# Exploring a minibinder against Ribonuclease HII

The binder covers a surface of Campylobacter jejuni Ribonuclease HII made of an exposed strand edge and the helices around it. This 63-residue minibinder lays a strand along that edge and a helix beside it. All structures and effects on binding described here come from computational prediction, not from experiments.

Target: MKTLFDTKELLNEFDINLIGIDEAGRGALAGPMMMAACKLNKQLDGLCDSKKLSEKKREELYEIIIKNSNYLILAFSSEQIDALGLSTCLKKGLKLIKKHFKTENNFLYDGNTNLGINGIKTQIKADTSILQVSAASILAKVSKDRVMNFLAKDFPCYEFEKNKAYGTKAHKEFIAKFGICKLHRKSFKLL

Starting binder: MEKVLVERIYFSAEDDDNDDNQIVIRLPLDSESHAKLLKIMYKALQLENVYVTIGNEDAEDVQ

Predicted complex (target, then binder):
């Protein structure tokens, strides 16, 4: 059973005090970047398989996570990304997460840098092995996708409901045909 | 006393650390309220110079 085999790595000791952090949409050509932090109240099934999960299954886990965690979801608009840069936005997000959790001190951020923010540990691919980071990854991804679905109605010619603003071939063709809209990250290479 | 969880969305000026400059909307922690907060968030993301976050917290005793 492929899912059960993958979850053996997730069955490492559950640390109820761990706060997982991840982001979604760093590489998108348009729309917000989302960051999320999550402290789970209990162990949840199906986490750490986020890369293999269907959109429907991620949506289901999202609702379960919201109800079983202390969480924070932050959004940085394309305008903020253009004005500040990704690293500055991420650093601000880490500071706000620490402020939200006040006296908590057990943070794990997916990746290889804490951007100079003291008290935040990092681990590459933590979203695949650490339950709280996997939960944060789902929160960031699903909230971004839902926000993009709303924005797609206001900006219909780019099919954001399908590409979630990532630089697919089709998205780049729409940019070439229709130009950019105000959601596009003008500081990025769009074509 | 039962623990009541709420969701909040708040807006703040740029990287201003002054909590007094925040607007907060609090709703019950449920799927319908959360969906409303995401709709508020997507509208706020089209404004200039506004940071927007959604999170939950324990409600203080409210009588």
């Amino acid at each position: 059973m492929k899912t059960l085999f993958d979850t053996k790595e997730l069955l490492n000791e559950f640390d109820i005090n761990l706060i997982g952090i991840d982001e979604a949409g760093r590489g998108a050509l348009a729309g917000p970047m989302m960051m999320a932090a999550c402290k789970l109240n209990k162990q949840l099934d199906g986490l750490c398989d986020s890369k293999k999960l269907s959109e429907k299954k991620r949506e289901e886990l999202y609702e379960i996570i919201i109800k079983n965690s202390n969480y924070l979801i932050l959004a940085f608009s394309s305008e903020q990304i253009d004005a500040l840069g990704l690293s500055t936005c991420l650093k601000k997000g880490l500071k706000l997460i620490k402020k939200h959790f006040k006296t908590e001190n057990n943070f794990l951020y997916d990746g290889n840098t804490n951007l100079g923010i003291n008290g935040i540990k990092t681990q590459i691919k933590a979203d695949t092995s650490i339950l709280q980071v996997s939960a944060a990854s789902i929160l960031a991804k699903v909230s971004k996708d839902r926000v993009m679905n709303f924005l797609a109605k206001d900006f219909p010619c780019y099919e954001f409901e399908k590409n979630k603003a990532y630089g697919t071939k089709a998205h780049k063709e729409f940019i070439a045909k229709f130009g950019i809209c105000k959601l596009h990250r003008k500081s990025f290479k769009l074509l | 006393m039962e623990k009541v969880l709420v969701e909040r969305i708040y807006f703040s000026a740029e990287d201003d650390d002054n909590d007094d400059n925040q607007i907060v909307i609090r709703l019950p922690l449920d799927s319908e309220s959360h969906a409303k907060l995401l709709k508020i968030m997507y509208k706020a993301l089209q404004l200039e110079n506004v940071y927007v976050t959604i999170g939950n917290e324990d409600a203080e005793d409210v009588q």

Each variant is compared with the baseline, the best design up to that point. Mutations are always in the binder.

## 1. L38P

Can proline replace Leu38, a helix residue resting against the target's Arg146? L38P is predicted to be damaging. Pro38 touches target Arg146 and Val147, while binder Met41 takes over the Val147 contact from binder Tyr42. Proline lacks a backbone NH, so it probably strains the helix.

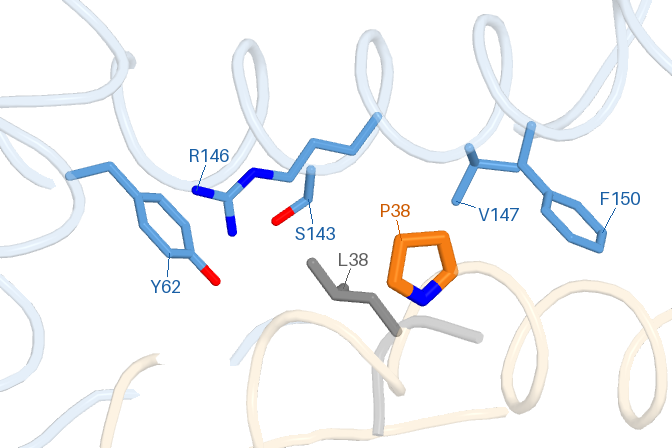
L38P near target Arg146 and Val147, with the old side chain gray, the new one orange and target residues blue. These views use one predicted model apiece and draw its polar contacts as dashes; the discussion ignores those that don't recur across predictions.

## 2. M41F

What happens when the helix's Met41, which lies against target Ala75, becomes phenylalanine? The calculation disfavors M41F. Phe41 meets target Met34 instead. Some contacts appear elsewhere, but binder Tyr42 loses target Leu151 and binder Leu45 loses target Ser77. A rigid ring may shift the helix where flexible methionine fits.

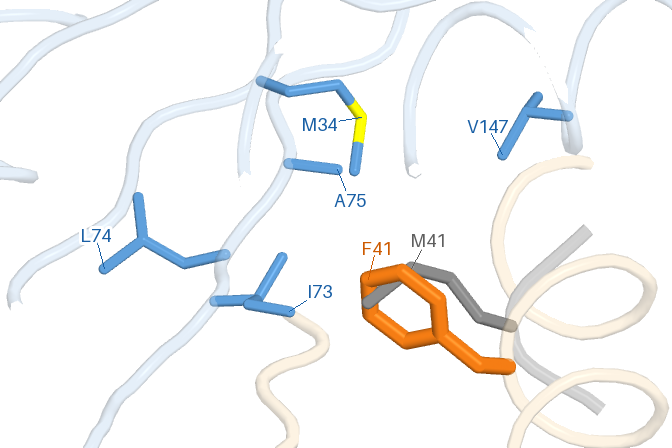
M41F with target Met34, Ala75 and Val147.

## 3. R8S + L45N

How does the binder respond to two small polar residues? Its Arg8, on the first strand, grazes target His100, and its helical Leu45 nestles against target Pro32, Ala75 and Ser77. The pair is predicted to be severely damaging, leaving no reliable binding mode. Putting an amide in leucine's largely nonpolar site is the likelier cause, though neither mutation is tested alone.

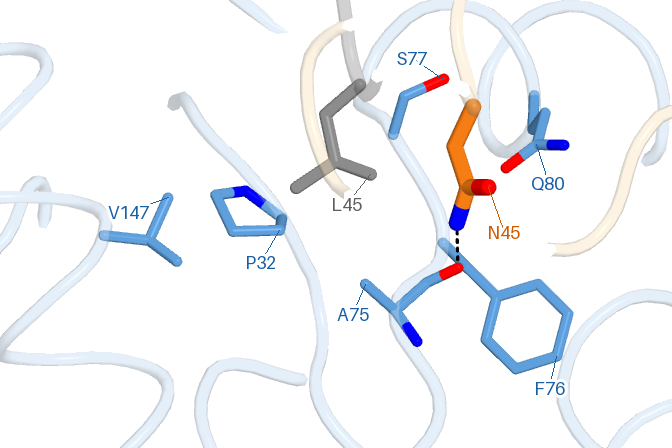
L45N with target Pro32, Ala75 and Ser77.

## 4. E48D + V52L

What about two conservative mutations? Binder Glu48 sits in a loop near the like-charged target Glu79, and binder Val52 forms a backbone hydrogen bond with target Ala75. The calculation strongly disfavors this variant and cannot place it with confidence. Aspartate keeps the negative charge, and leucine suits strands less well than valine does. Either could contribute.

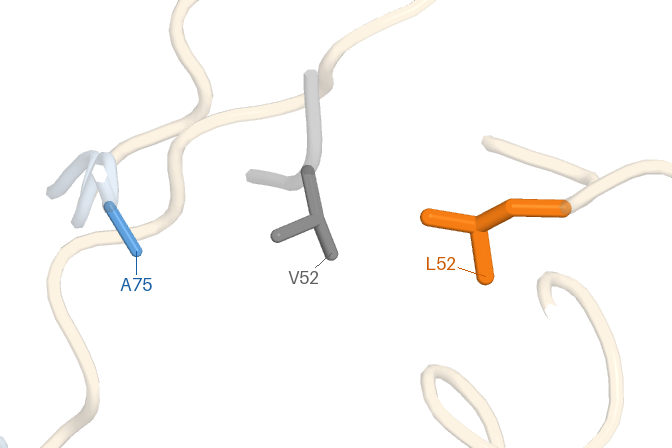
V52L, overlaid on the earlier pose, beside target Ala75.

## 5. K39E + Y51Q

Can the helix's Lys39, touching target Phe150, reverse its charge while the strand's Tyr51, touching target Phe76 and Lys92, becomes glutamine? This combination is predicted to be tolerated, with no clear change, so the baseline stays. Glu39 still contacts Phe150. Gln51 lies against target Phe76 and Leu96 and hydrogen-bonds to target Gln80 and the Ala75 backbone, perhaps compensating for the lost ring.

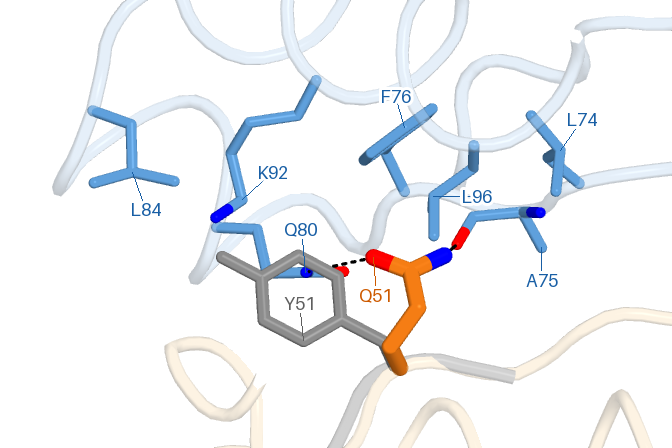
Y51Q with target Ala75, Phe76, Gln80 and Leu96.

## 6. R8K + L45R

Suppose binder Arg8, at the fringe of target His100, becomes lysine, and Leu45, against target Pro32, Ala75 and Ser77, becomes arginine. What follows? The prediction is severe damage, with no dependable complex. Since R8K is mild, suspicion again falls on position 45, where both polar replacements accompany a collapse, although neither is isolated.

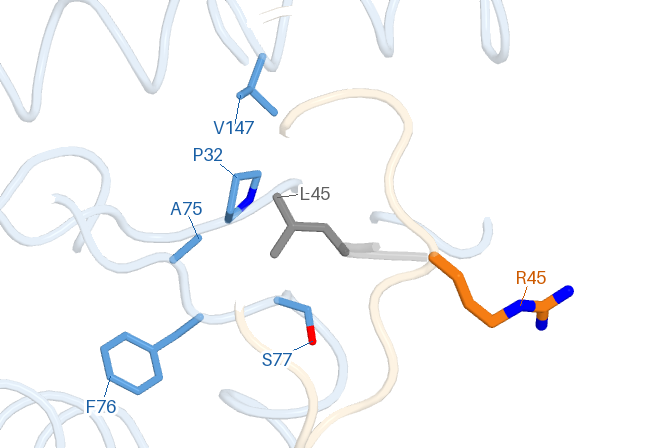
L45R, overlaid on the earlier pose, with target Pro32, Ala75 and Ser77.

## 7. L47P

Does it matter if Leu47, a binder loop residue that only brushes target Glu79, becomes proline? L47P is heavily disfavored by the calculation, which finds no convincing placement. So faint a contact cannot explain this. Proline may distort the turn from the helix into the pairing strand.

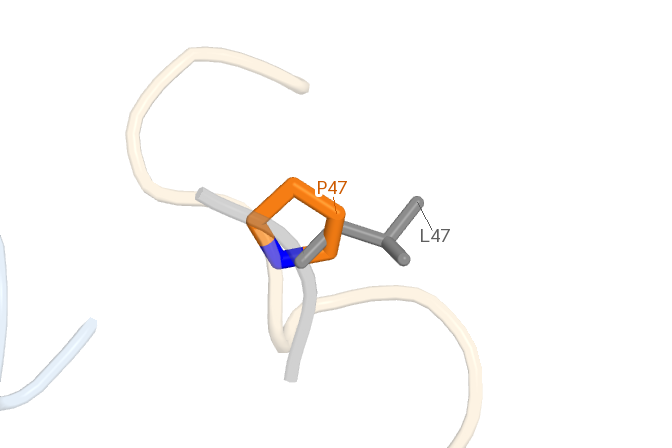
L47P, overlaid on the earlier pose, with no target residue close enough to show.

## 8. I54R

How does arginine fare in place of Ile54, whose side chain meets target Tyr71 and whose backbone pairs with target Ile73? It is predicted to be highly damaging, and the binder's position becomes uncertain. A long, charged side chain probably fits poorly where the paired strands meet.

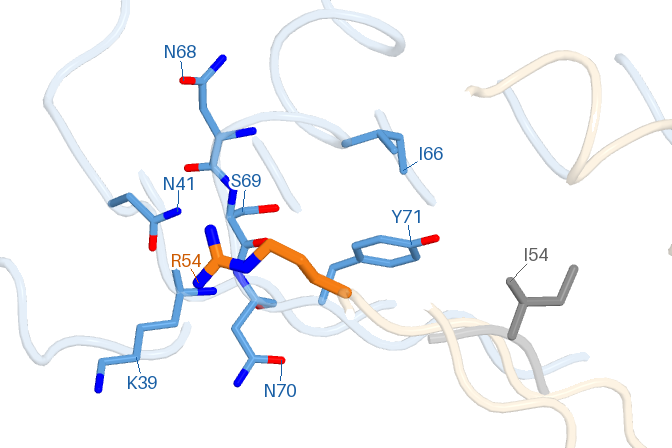
I54R, overlaid on the earlier pose, near target Ile66, Asn70 and Tyr71.

## 9. I54V

And if the same Ile54, beside target Tyr71 and Ile73, merely loses a methyl group? I54V is also strongly disfavored, again without a trustworthy pose. Valine is hydrophobic and suits strands, so charge cannot explain both results. The site seems to need isoleucine's particular size and shape.

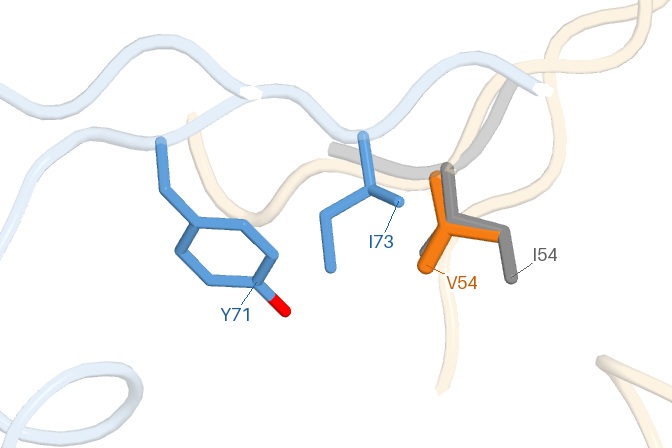
I54V with target Tyr71 and Ile73.

## 10. Y10P + Y51A

What if two binder tyrosines are replaced? Tyr10, on the first strand, has no consistent target contact, while Tyr51 leans on target Phe76 and Lys92. The variant is predicted to be very damaging, and no credible complex emerges. Proline may disrupt the binder's sheet, and alanine cannot reach as tyrosine or glutamine does. Their effects cannot be separated.

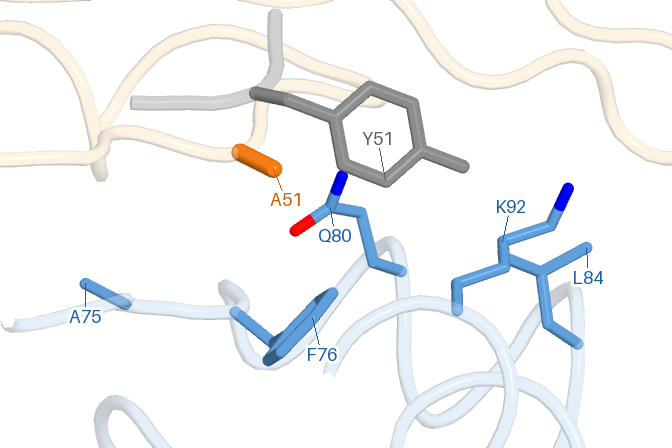
Y51A with target Phe76, Gln80 and Lys92.

## 11. D19F + E48P

What comes of removing two acids from the binder's loops? Asp19 forms a salt bridge with target Lys99, and Glu48 lies near target Glu79. The calculation strongly favors the pair, which becomes the baseline. Phe19 settles against target Leu96, as do binder Tyr10 and Tyr51, while Pro48 only skims Glu79. Added nonpolar contact, relief of charge repulsion and a stiffer turn could all contribute.

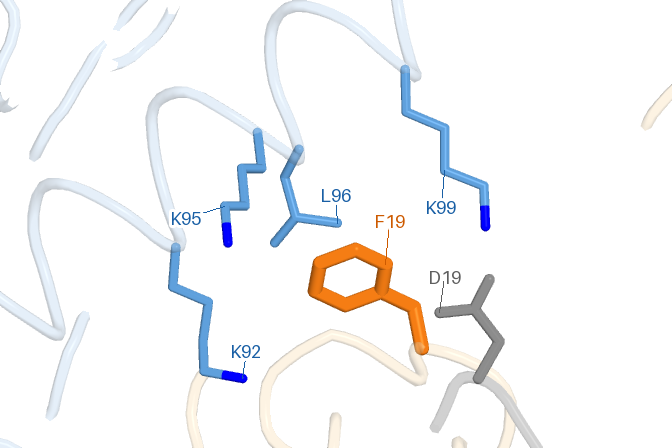
D19F, with the old binder overlaid on the new pose, near target Lys95, Leu96 and Lys99.

## 12. F19D + S31K

What if Phe19, against target Leu96, reverts to aspartate while the helix's Ser31, hydrogen-bonded to target Glu63, becomes lysine? The variant is predicted to be tolerated, about level with the baseline, and is not kept. Asp19 has no lasting target contact, and Lys31 rests against Glu63. This hints that E48P supplied much of the preceding gain, unless S31K offsets the loss of phenylalanine.

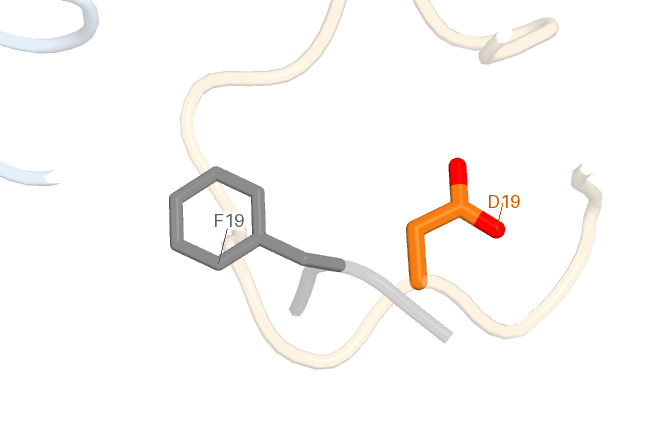
F19D, with the old binder overlaid on the new pose and no target residue close enough to show.

## 13. N49Y

How does tyrosine do at Asn49, a binder loop residue in light contact with target Glu79, Gln80 and Ala83? Here the calculation is strongly unfavorable. Tyr49 finds no stable partner, binder Gln46 loses its packing against target Leu151 and Lys182, and binder Tyr51 loses target Leu96. Asparagine may support a turn shape that positions both helix and strand.

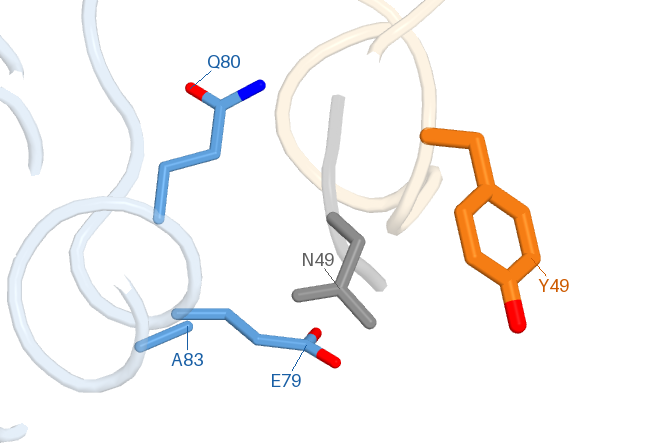
N49Y with target Glu79, Gln80 and Ala83.

## 14. F11R

Does arginine change anything at Phe11, a first-strand residue with no regular target contact? F11R is predicted to be advantageous and joins the baseline. Arg11 makes no regular contact either, so the effect appears indirect, perhaps through the adjoining acidic loop. Binder Asp15 now touches target Thr88, binder Asp16 forms a salt bridge with target Lys92, and binder Gln46 reaches target Phe155. Binder Tyr10 and Ser31 lose their contacts with target Leu96 and Glu63, respectively.

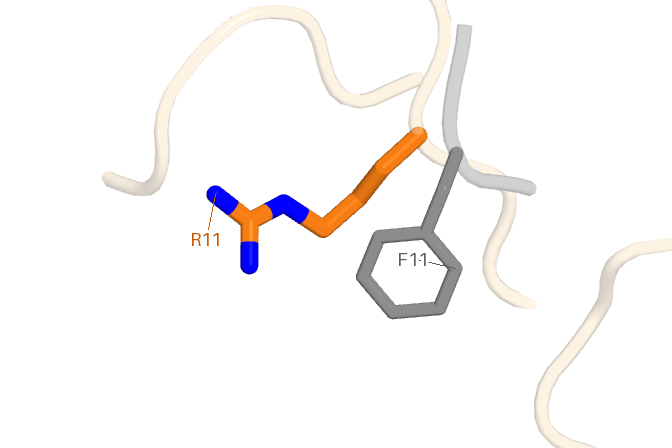
F11R, with no target residue close enough to show.

## 15. D15I

What does isoleucine do in place of the loop's Asp15, which touches target Thr88? The calculation disfavors D15I by a wide margin. Ile15 holds no consistent contact, binder Asp16 loses its salt bridge and hydrogen bond to target Lys92, and binder Ser12 loses its hydrogen bond to target Gln80. Aspartate probably helps shape this loop.

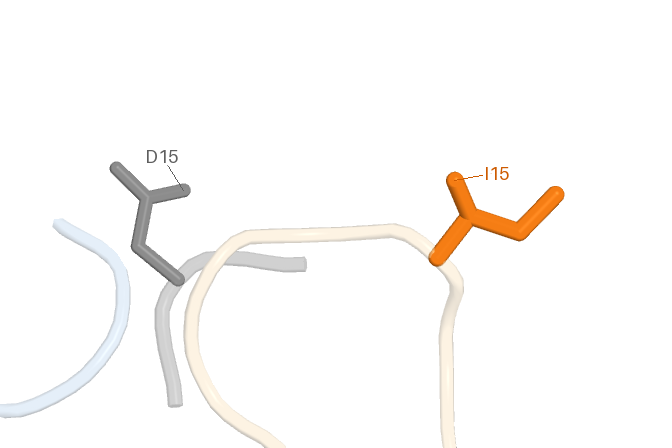
D15I, with the old binder overlaid on the new pose and no target residue close enough to show.

## What the target wants from a binder

The best design carries F11R + D19F + E48P. The calculation favors it far above the start and models its interface with confidence.

Final binder: MEKVLVERIYRSAEDDDNFDNQIVIRLPLDSESHAKLLKIMYKALQLPNVYVTIGNEDAEDVQ

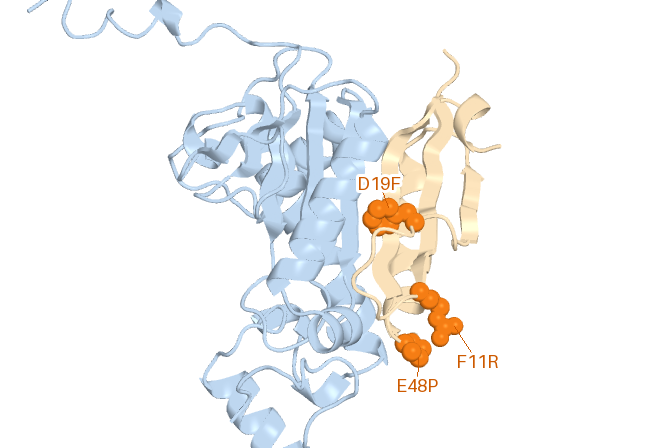
The final complex, with the target pale blue, the binder pale orange and the changed side chains as orange spheres.

The predictions favor a binder strand, from Val50 to Asn56, paired with the target's edge from Tyr71 to Ser77. Isoleucine is preferred at binder position 54, and position 51 seems to need reach toward target Phe76, from tyrosine or glutamine. On the binder helix, they favor leucine at 38, flexible methionine at 41 and probably nonpolar leucine at 45, with Tyr42 against target Phe150 and Leu151 and Lys43 opposite target Asp154.

In and beside the binder's loops, the favored design has proline rather than an acid at 48, asparagine at 49, arginine at 11, and aspartates at 15 to 17 near target Thr88, Lys92 and Lys95. Phe19 covers target Leu96 but may be dispensable. The predictions argue against proline at 38 or 47, aromatic rings at 41 or 49, isoleucine at 15, valine or arginine at 54 and, less certainly, polar side chains at 45.